The target is a response regulator receiver domain protein from an unclassified Syntrophus.

Target sequence: MLKILLVRRDADSLSSLSSALGGYKEVELETASSGEEALTLLSGRTADLVVADENLGDMTGIELSRRLVNVNPMINCAVVSSLSPEEFHEATEGLGIMSQLPEHSTAHDAEIVISTLKCIKGILD

Starting antibody Fv, numbered sequentially along each chain: VH: EVKLEESGGGLVQPGGSMKLSCAASGFDSSIIRMDWVRQSPEKGLEWVAEIDSEIDNYATNYAESVKGRFTISRDDSRSVVYLQMNNLKPEDTGIYYCTGYSLQYWGQGTTLTVSS VL: DIVLTQSPASLAVSLGQRATISCRASESLRSGSESRLNWFQQKAGQPPKFLIYAASNRMSGVPARFSGSGSGTDFSLIIHPVEEDDTAVYFCQQNVSDTLTFGGGTKLEIK

Folding the sequences together gives this model.
Amino acid sequence: MLKILLVRRDADSLSSLSSALGGYKEVELETASSGEEALTLLSGRTADLVVADENLGDMTGIELSRRLVNVNPMINCAVVSSLSPEEFHEATEGLGIMSQLPEHSTAHDAEIVISTLKCIKGILD
Amino acid sequence: EVKLEESGGGLVQPGGSMKLSCAASGFDSSIIRMDWVRQSPEKGLEWVAEIDSEIDNYATNYAESVKGRFTISRDDSRSVVYLQMNNLKPEDTGIYYCTGYSLQYWGQGTTLTVSS
Amino acid sequence: DIVLTQSPASLAVSLGQRATISCRASESLRSGSESRLNWFQQKAGQPPKFLIYAASNRMSGVPARFSGSGSGTDFSLIIHPVEEDDTAVYFCQQNVSDTLTFGGGTKLEIK
């Protein structure tokens, strides 16, 4: 079972990605509506992956990923970003981000995320 | 566009064999778990088999009603999933759907009739 | 195998009214914090369409008049208000077990 926390400002944000991830039998999907809510949830429980929208209202997805290193560095992070791959790499250097997601993520993007996460967990197991 | 297209259905006598194909296009099917689901008026929808991607070593699983008789396989170089069905029974009659993305995408189905 | 029992087998509902479809599982569908019960809609001549995952979460593009509820062994799909386009067969499906199973279906007709 893959535990994924999706962090997005509005319930309608990332609805296609949310539906695609939540439809997978191996995924348990939870949601948070802000970076602070996500950090509070993760202080009392764990997740295999945090998927963060680009702008969470209270912070950016990149800033959330930066803070997650202090909460639990074993939690993988994927961030929605419109930055070019080079700009994203520079902005997230040293954070060990699992992947950059497009703003209009699809069911295929969800499968790539799940496959990558399975691969990472398989290596650690 | 994601497209799943089943073929190979038809009329077969009890005890016979049939092989179904599912051609996938418009996406990279090689990273996806694929399933077969069948439907009949008498039994409704019935999950038949699944085959995982290479990451999960092409692991397979089957419904109890078809274990030992049916074999799911895939050829990722051709983007095709197969269902080999042996020792067919009248209760195997139905429409066979190919599905992907954890039952989120479905083909139009191919009909199998097992009858004397 | 986990048996899913749907009721009623069929129902007819007037436009704008409420349709309630029940699904009962032979054992708990709870996995972690979720109950892993899905709902599918099948219109005549079409393959099934994924509507709801984990008992209550709508798939993208599914109208808000569709709602799911329940946990453990007892689940409901509620359609309110019912519209002409809702004429279909509705199936519950579980994925807590590696052996996926569907309910027998409920045929909804609009009067």
């Amino acid at each position: 079972m893959l535990k994924i926390l999706l962090v997005r400002r509005d319930a309608d944000s990332l609805s296609s990605l949310s539906s695609a991830l939540g439809g997978y039998k191996e995924v348990e999907l939870e949601t948070a509506s802000s970076g602070e809510e996500a950090l509070t949830l993760l202080s009392g429980r764990t997740a295999d992956l945090v998927v963060a929208d680009e702008n969470l209202g209270d912070m950016t997805g990149i800033e959330l990923s930066r803070r997650l290193v202090n909460v639990n560095p074993m939690i993988n992070c994927a961030v929605v970003s419109s930055l070019s791959p080079e700009e994203f790499h520079e902005a997230t250097e040293g954070l060990g981000i699992m992947s950059q997601l497009p703003e209009h993520s699809t069911a295929h993007d969800a499968e790539i995320v799940i496959s990558t996460l399975k691969c990472i967990k398989g290596i650690l197991d | 566009e994601v497209k799943l297209e089943e073929s190979g259905g038809g009329l077969v006598q009890p005890g016979g064999s049939m092989k179904l194909s599912c051609a996938a296009s418009g996406f990279d099917s090689s990273i996806i778990r694929m399933d077969w689901v069948r439907q009949s008026p008498e039994k409704g929808l019935e999950w038949v088999a699944e085959i995982d991607s290479e990451i999960d070593n092409y692991a397979t699983n089957y419904a109890e009603s078809v274990k030992g008789r049916f074999t799911i396989s895939r050829d990722d170089s051709r983007s095709v999933v197969y269902l080999q069905m042996n020792n067919l029974k009248p209760e195997d009659t139905g429409i066979y759907y190919c599905t992907g993305y954890s039952l989120q995408y479905w083909g139009q189905g191919t009909t199998l009739t097992v009858s004397s | 195998d986990i048996v899913l029992t749907q009721s009623p087998a069929s129902l007819a509902v007037s436009l704008g009214q409420r349709a309630t479809i029940s699904c009962r599982a032979s054992e708990s569908l709870r996995s972690g914090s979720e109950s892993r019960l899905n709902w599918f809609q099948q219109k005549a001549g079409q393959p099934p369409k994924f509507l709801i995952y984990a008992a209550s979460n709508r798939m993208s593009g599914v109208p808000a008049r569709f709602s799911g509820s329940g946990s453990g062994t007892d689940f409901s799909l509620i359609i309110h208000p019912v519209e002409e386009d809702d004429t279909a067969v509705y199936f519950c499906q579980q994925n807590v077990s590696d052996t996926l199973t569907f309910g027998g279906g409920t045929k909804l007709e609009i009067k």

The structures and binding effects described here are the best guesses of a prediction model, and none has been measured.

The first variant combines three light-chain mutations: S33G, E34I and N95T. In the starting design, S33 and E34 of CDR-L1 lie along a target strand, where S33 hydrogen bonds to E28, and E34 rests against E28 and bonds to the backbone of L29. N95, in CDR-L3, sits against target K25. The calculation strongly disfavors the combination and cannot place the antibody reliably. Glycine and isoleucine offer no side-chain hydrogen bonds, which could loosen the hold on the strand, but the three effects cannot be separated. The starting design remains the template.

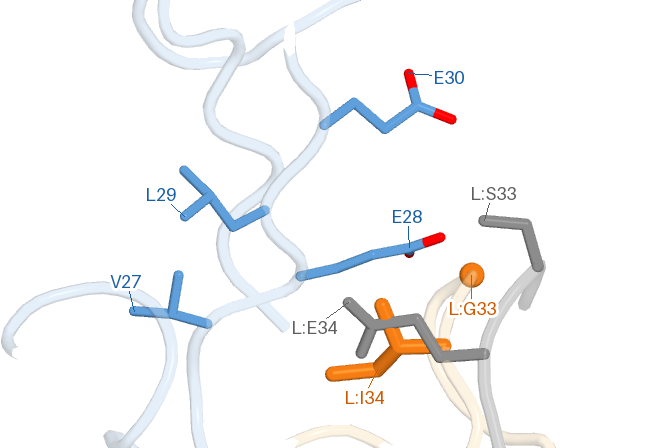
Light-chain S33G and E34I laid onto the earlier pose near target V27 to E30, with old side chains in gray, new ones in orange and target residues in blue. Only one of the repeated predictions is pictured each time, with dashes for its possible hydrogen bonds; a bond that most other predictions lack is treated as absent in the text.

Heavy-chain I31V shortens a CDR-H1 side chain that lies against H108, E111 and I112 on a target helix. Predicted affinity rises, and this variant becomes the template. The valine only grazes target H108, E111 and S115, so the contacts do not explain the gain.

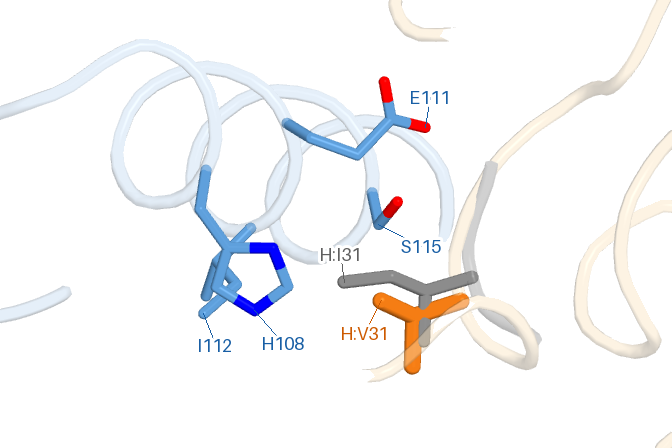
Heavy-chain I31V beside target H108, E111, I112 and S115.

Light-chain E34Q changes a glutamate that, in this template, still leans on target E28 but lacks its earlier bond to L29. The mutation is predicted to stabilize the complex and is carried forward. Q34 keeps the E28 contact and hydrogen bonds to the L29 backbone, while heavy-chain Q104 settles against target A20. An amide probably suits this spot because it has the reach and polarity of glutamate without putting a second negative charge next to E28.

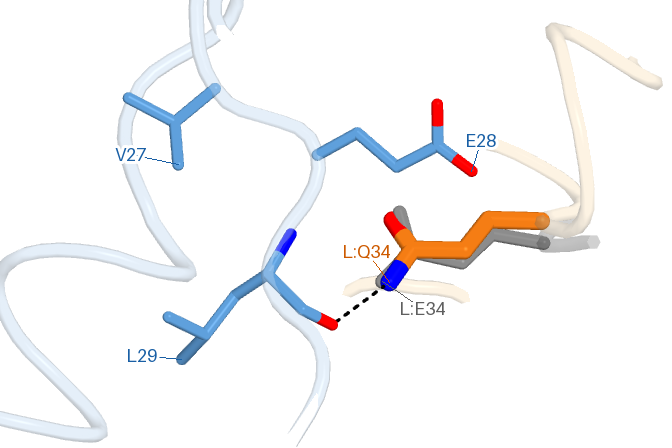
Light-chain E34Q alongside target V27, E28 and L29.

Light-chain S31Y puts an aromatic ring in CDR-L1, where the serine only brushes target M1 and E28. Predicted affinity stays about the same. The tyrosine does lie against M1, and heavy-chain S102 picks up a bond to the backbone of target K25, but covering a possibly mobile chain terminus may be worth little. The template keeps its serine.

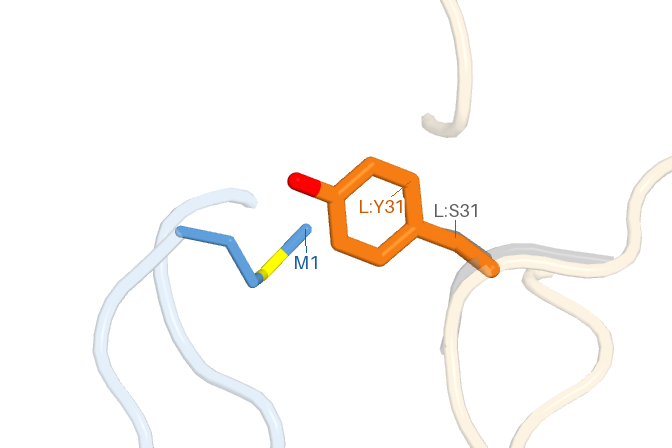
Light-chain S31Y next to target M1.

In CDR-L2, light-chain R58L replaces an arginine that makes only glancing contact with target S19. The calculation is essentially indifferent, and the mutation is not kept. Leucine is just as marginal a neighbor of S19, which suggests that this side chain is too peripheral for its charge to matter much.

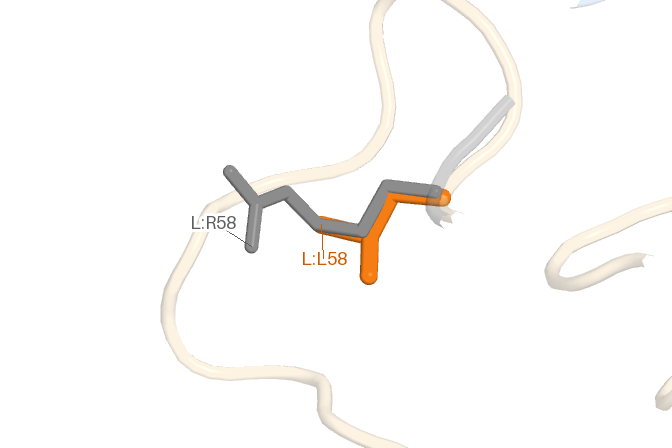
Light-chain R58L, with no target residue close enough to be drawn.

Heavy-chain Y101K alters CDR-H3, where the tyrosine lies against target A107, H108 and E111 and hydrogen bonds to H108. Predicted affinity falls sharply, and no reliable docking emerges. Lysine might in principle pair with E111, but a thin, flexible chain probably cannot replace the broad surface that the ring presents to this helix. Y101 stays.

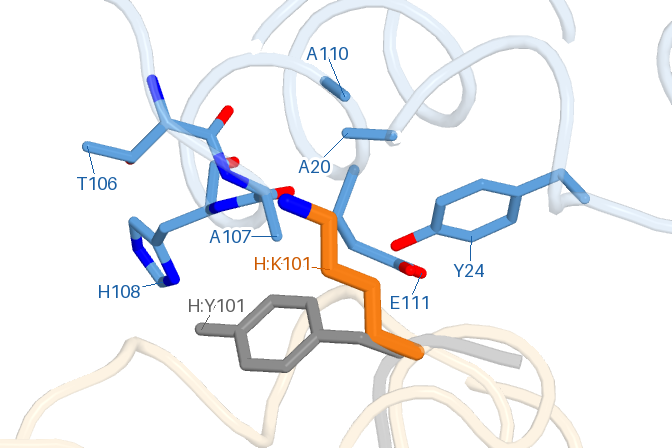
Heavy-chain Y101K laid onto the earlier pose, among target residues including Y24, A107, H108 and E111.

Heavy-chain R33E reverses a charge in CDR-H1. The arginine forms a salt bridge with target E26, but also sits close to the like charges of K25 and K118. The reversal is predicted to diminish binding and is dropped. E33 does form a salt bridge with K25, but the bridge to E26 is gone, and heavy-chain D56 now lies near that acidic target residue. Target G23 also loses its backbone bond to heavy-chain S102 and its contact with light-chain F50. The arginine seems to balance a cluster of mixed charges, in which heavy-chain E50 already provides a partner for K25.

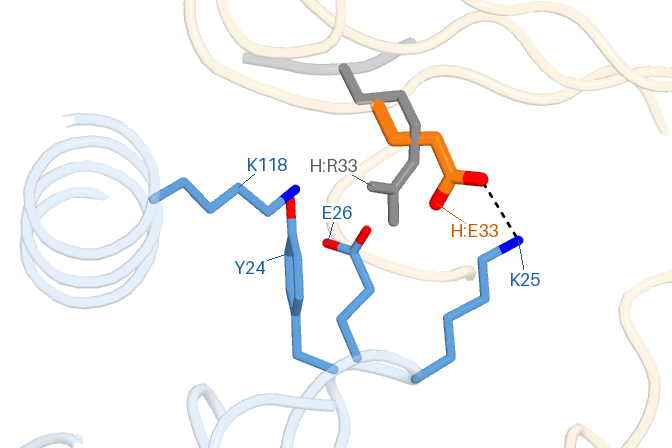
Heavy-chain R33E among target Y24, K25, E26 and K118.

Three heavy-chain mutations come together next: V31I, which restores the original residue, M34V and I55V. V31 skims target H108, E111 and S115, M34 has no consistent contact with the target, and I55 in CDR-H2 rests on S115. Predicted affinity increases, and all three enter the template. I31 again fits against H108, E111 and I112, V34 still makes no lasting contact, and V55 lies farther along the helix, on K118 and C119. Heavy-chain R33 and D56 close up against target K25 and K118, respectively, and S102 gains a bond to the K25 backbone. The heavy chain may simply seat better on the helix, though no single mutation can take the credit. Since valine was favored at position 31 earlier, the preference there may depend on its neighbors.

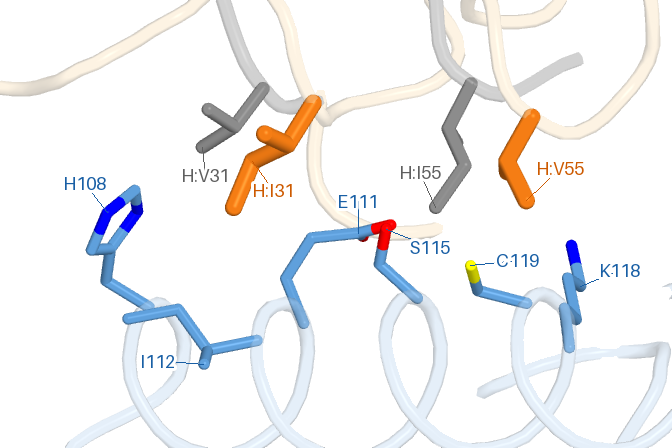
Heavy-chain V31I and I55V along target H108, E111, I112, S115, K118 and C119.

Another variant joins heavy-chain I32L with light-chain Y53F and D98M. I32 contacts target E111, the framework residue Y53 covers S19, G22 and G23, and D98 in CDR-L3 just reaches K25. Together they are predicted to destabilize the complex severely, so the template stands. L32 makes a backbone hydrogen bond to E111, F53 keeps S19 and G22 but trades G23 for L29, and M98 remains at the fringe of K25. Meanwhile heavy-chain I31 loses target H108, and V55 loses K118 and C119. A weaker grip on that helix is a plausible cause, but the mutation responsible is unknown.

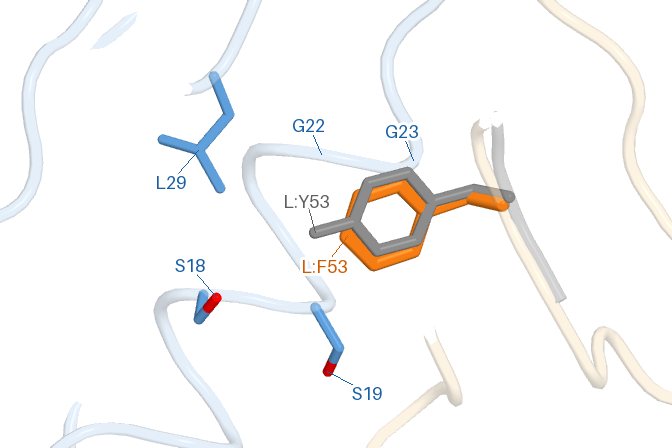
Light-chain Y53F near target S18, S19, G22, G23 and L29.

Light-chain N95R replaces the small, neutral residue beside target K25 with a long, positive one. Predicted affinity decreases, and the mutation is set aside. The antibody shifts, leaving R95 in only faint contact with G23 and K25. Heavy-chain R33 and S102 find new contacts with target Y24 and A20, but K25 loses both its salt bridge to heavy-chain E50 and its close fit against R33. Heavy-chain V55 leaves target C119, and D56 approaches the like charge of E26. Extra bulk and positive charge probably disrupt the site that holds the lysine.

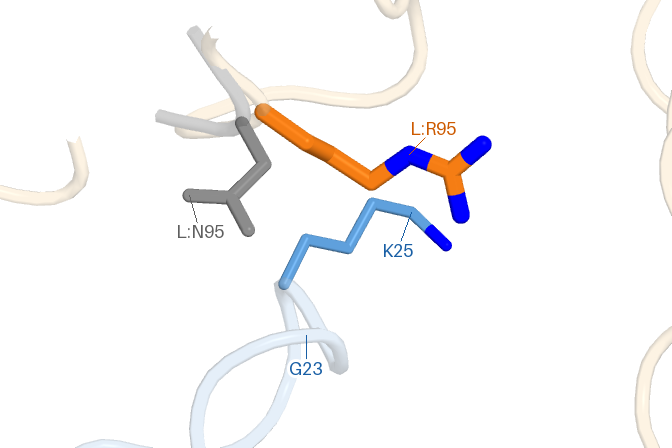
Light-chain N95R near target G23 and K25, with the old binder laid onto the new pose.

Heavy-chain I31V returns, now with heavy-chain S102T and light-chain S31G. In the template, I31 lies against target H108, E111 and I112, while S102 touches Y24 and hydrogen bonds to the backbone of G23 and K25. Light-chain S31 only grazes target M1. This set is predicted to diminish binding greatly and is not adopted. V31 meets the helix loosely, G31 stays marginal, and T102 keeps the Y24 contact but loses the backbone bonds. Light-chain R36 also loses its bond to the Y24 backbone, and heavy-chain R33 and D56 fit less closely against K25 and K118. Threonine's extra methyl may keep its hydroxyl from reaching the target loop, although S102T is never tested alone.

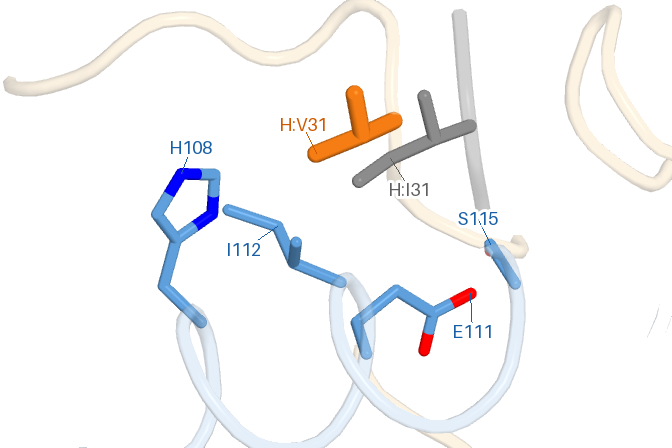
Heavy-chain I31V facing target H108, E111, I112 and S115.

Light-chain R36F replaces an arginine that lies against target M1 and K25 and hydrogen bonds to the backbone of Y24, K25 and V27. The calculation disfavors it heavily and finds no trustworthy binding mode, so the arginine is retained. A guanidinium group can donate hydrogen bonds to several backbone carbonyls at once, whereas a phenyl ring would presumably cover them and leave them unpaired.

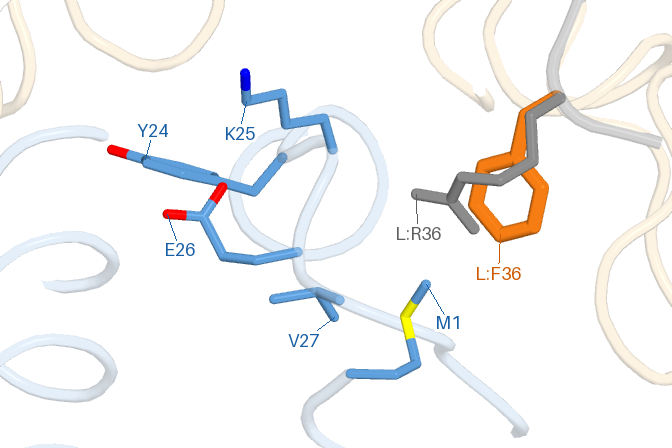
Light-chain R36F laid onto the earlier pose, near target M1 and Y24 to V27.

Heavy-chain E50Y is combined with light-chain G32Q and R36V. E50 forms the salt bridge to target K25, G32 lightly touches E28, and R36 grips the backbone around K25. Predicted affinity falls steeply, again without a dependable placement, and the template is unchanged. Valine, like phenylalanine, cannot supply the arginine's hydrogen bonds, which might be enough to explain the result. Losing the E50 charge could add to the damage, but this variant does not isolate it.

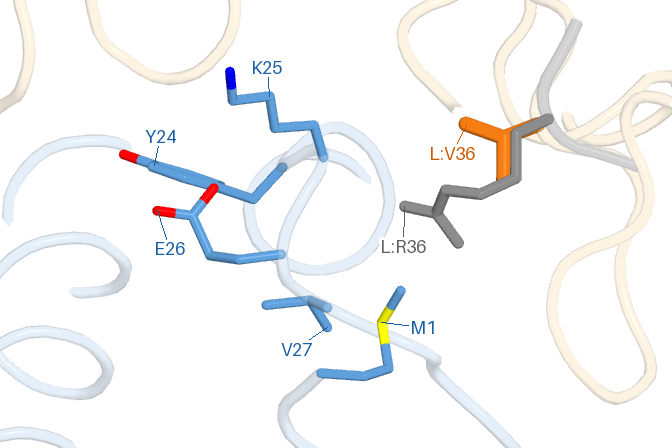
Light-chain R36V laid onto the earlier pose, near target M1 and Y24 to V27.

Heavy-chain D52N neutralizes a CDR-H2 aspartate that has no persistent contact with the target. Predicted binding is largely unchanged, and the mutation is not taken up. The asparagine does not engage the target either, so the charge here appears to contribute little.

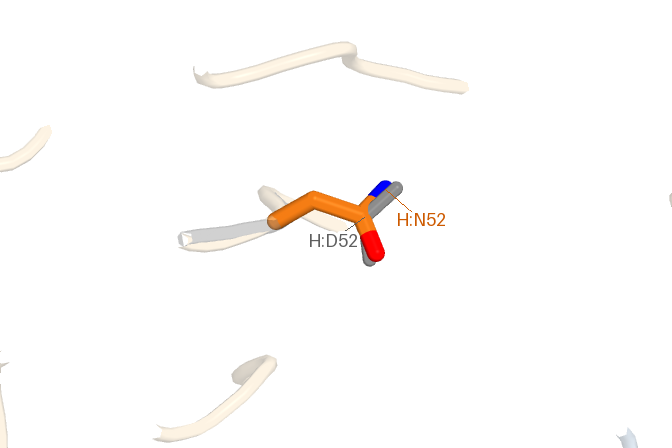
Heavy-chain D52N, with no target residue near enough to be shown.

The best design overall is the template produced by heavy-chain V31I, M34V and I55V. With position 31 restored, it differs from the start by heavy-chain M34V and I55V and light-chain E34Q. It is predicted to bind far better than the starting design, and its interface is modelled with confidence.

Final sequence: VH: EVKLEESGGGLVQPGGSMKLSCAASGFDSSIIRVDWVRQSPEKGLEWVAEIDSEVDNYATNYAESVKGRFTISRDDSRSVVYLQMNNLKPEDTGIYYCTGYSLQYWGQGTTLTVSS VL: DIVLTQSPASLAVSLGQRATISCRASESLRSGSQSRLNWFQQKAGQPPKFLIYAASNRMSGVPARFSGSGSGTDFSLIIHPVEEDDTAVYFCQQNVSDTLTFGGGTKLEIK

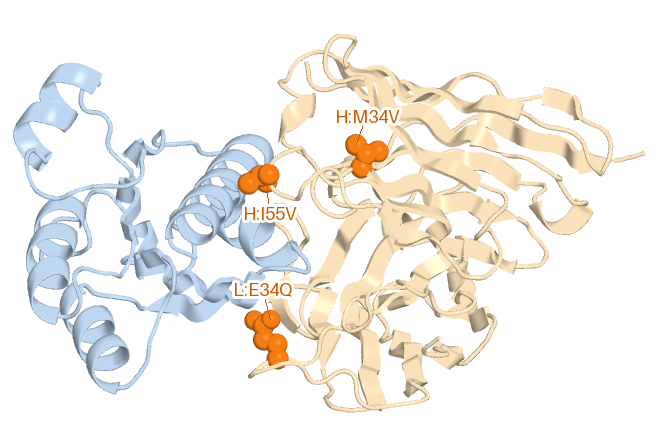
The final complex, with the target in pale blue, the binder in pale orange and the side chains that differ from the start as orange spheres.

The predictions favor, above all, a binder that meets the target's G23 to V27 segment with well-placed polar groups. Light-chain R36 and the small hydroxyl of heavy-chain S102 bond to its backbone, heavy-chain E50 pairs with K25, and heavy-chain R33 pairs with E26. Light-chain position 95, beside K25, does better with asparagine than arginine. On the adjoining target strand, a neutral amide at light-chain 34 is preferred beside E28, with S33 adding hydrogen bonds.

Along the target helix from A107 to C119, the favored design offers an aromatic ring at heavy-chain 101, branched hydrophobic residues at 31, 32 and 55, and D56 as a partner for K118. Light-chain F50, Y53, M59 and S60 cover the target's S16 to G23 stretch. The changes tried at light-chain 31 and 58 and heavy-chain 52 make little difference on their own. What the calculation argues against is a hydrophobic residue in place of light-chain R36, lysine in place of heavy-chain Y101, and upsetting the charge arrangement around target K25 and E26.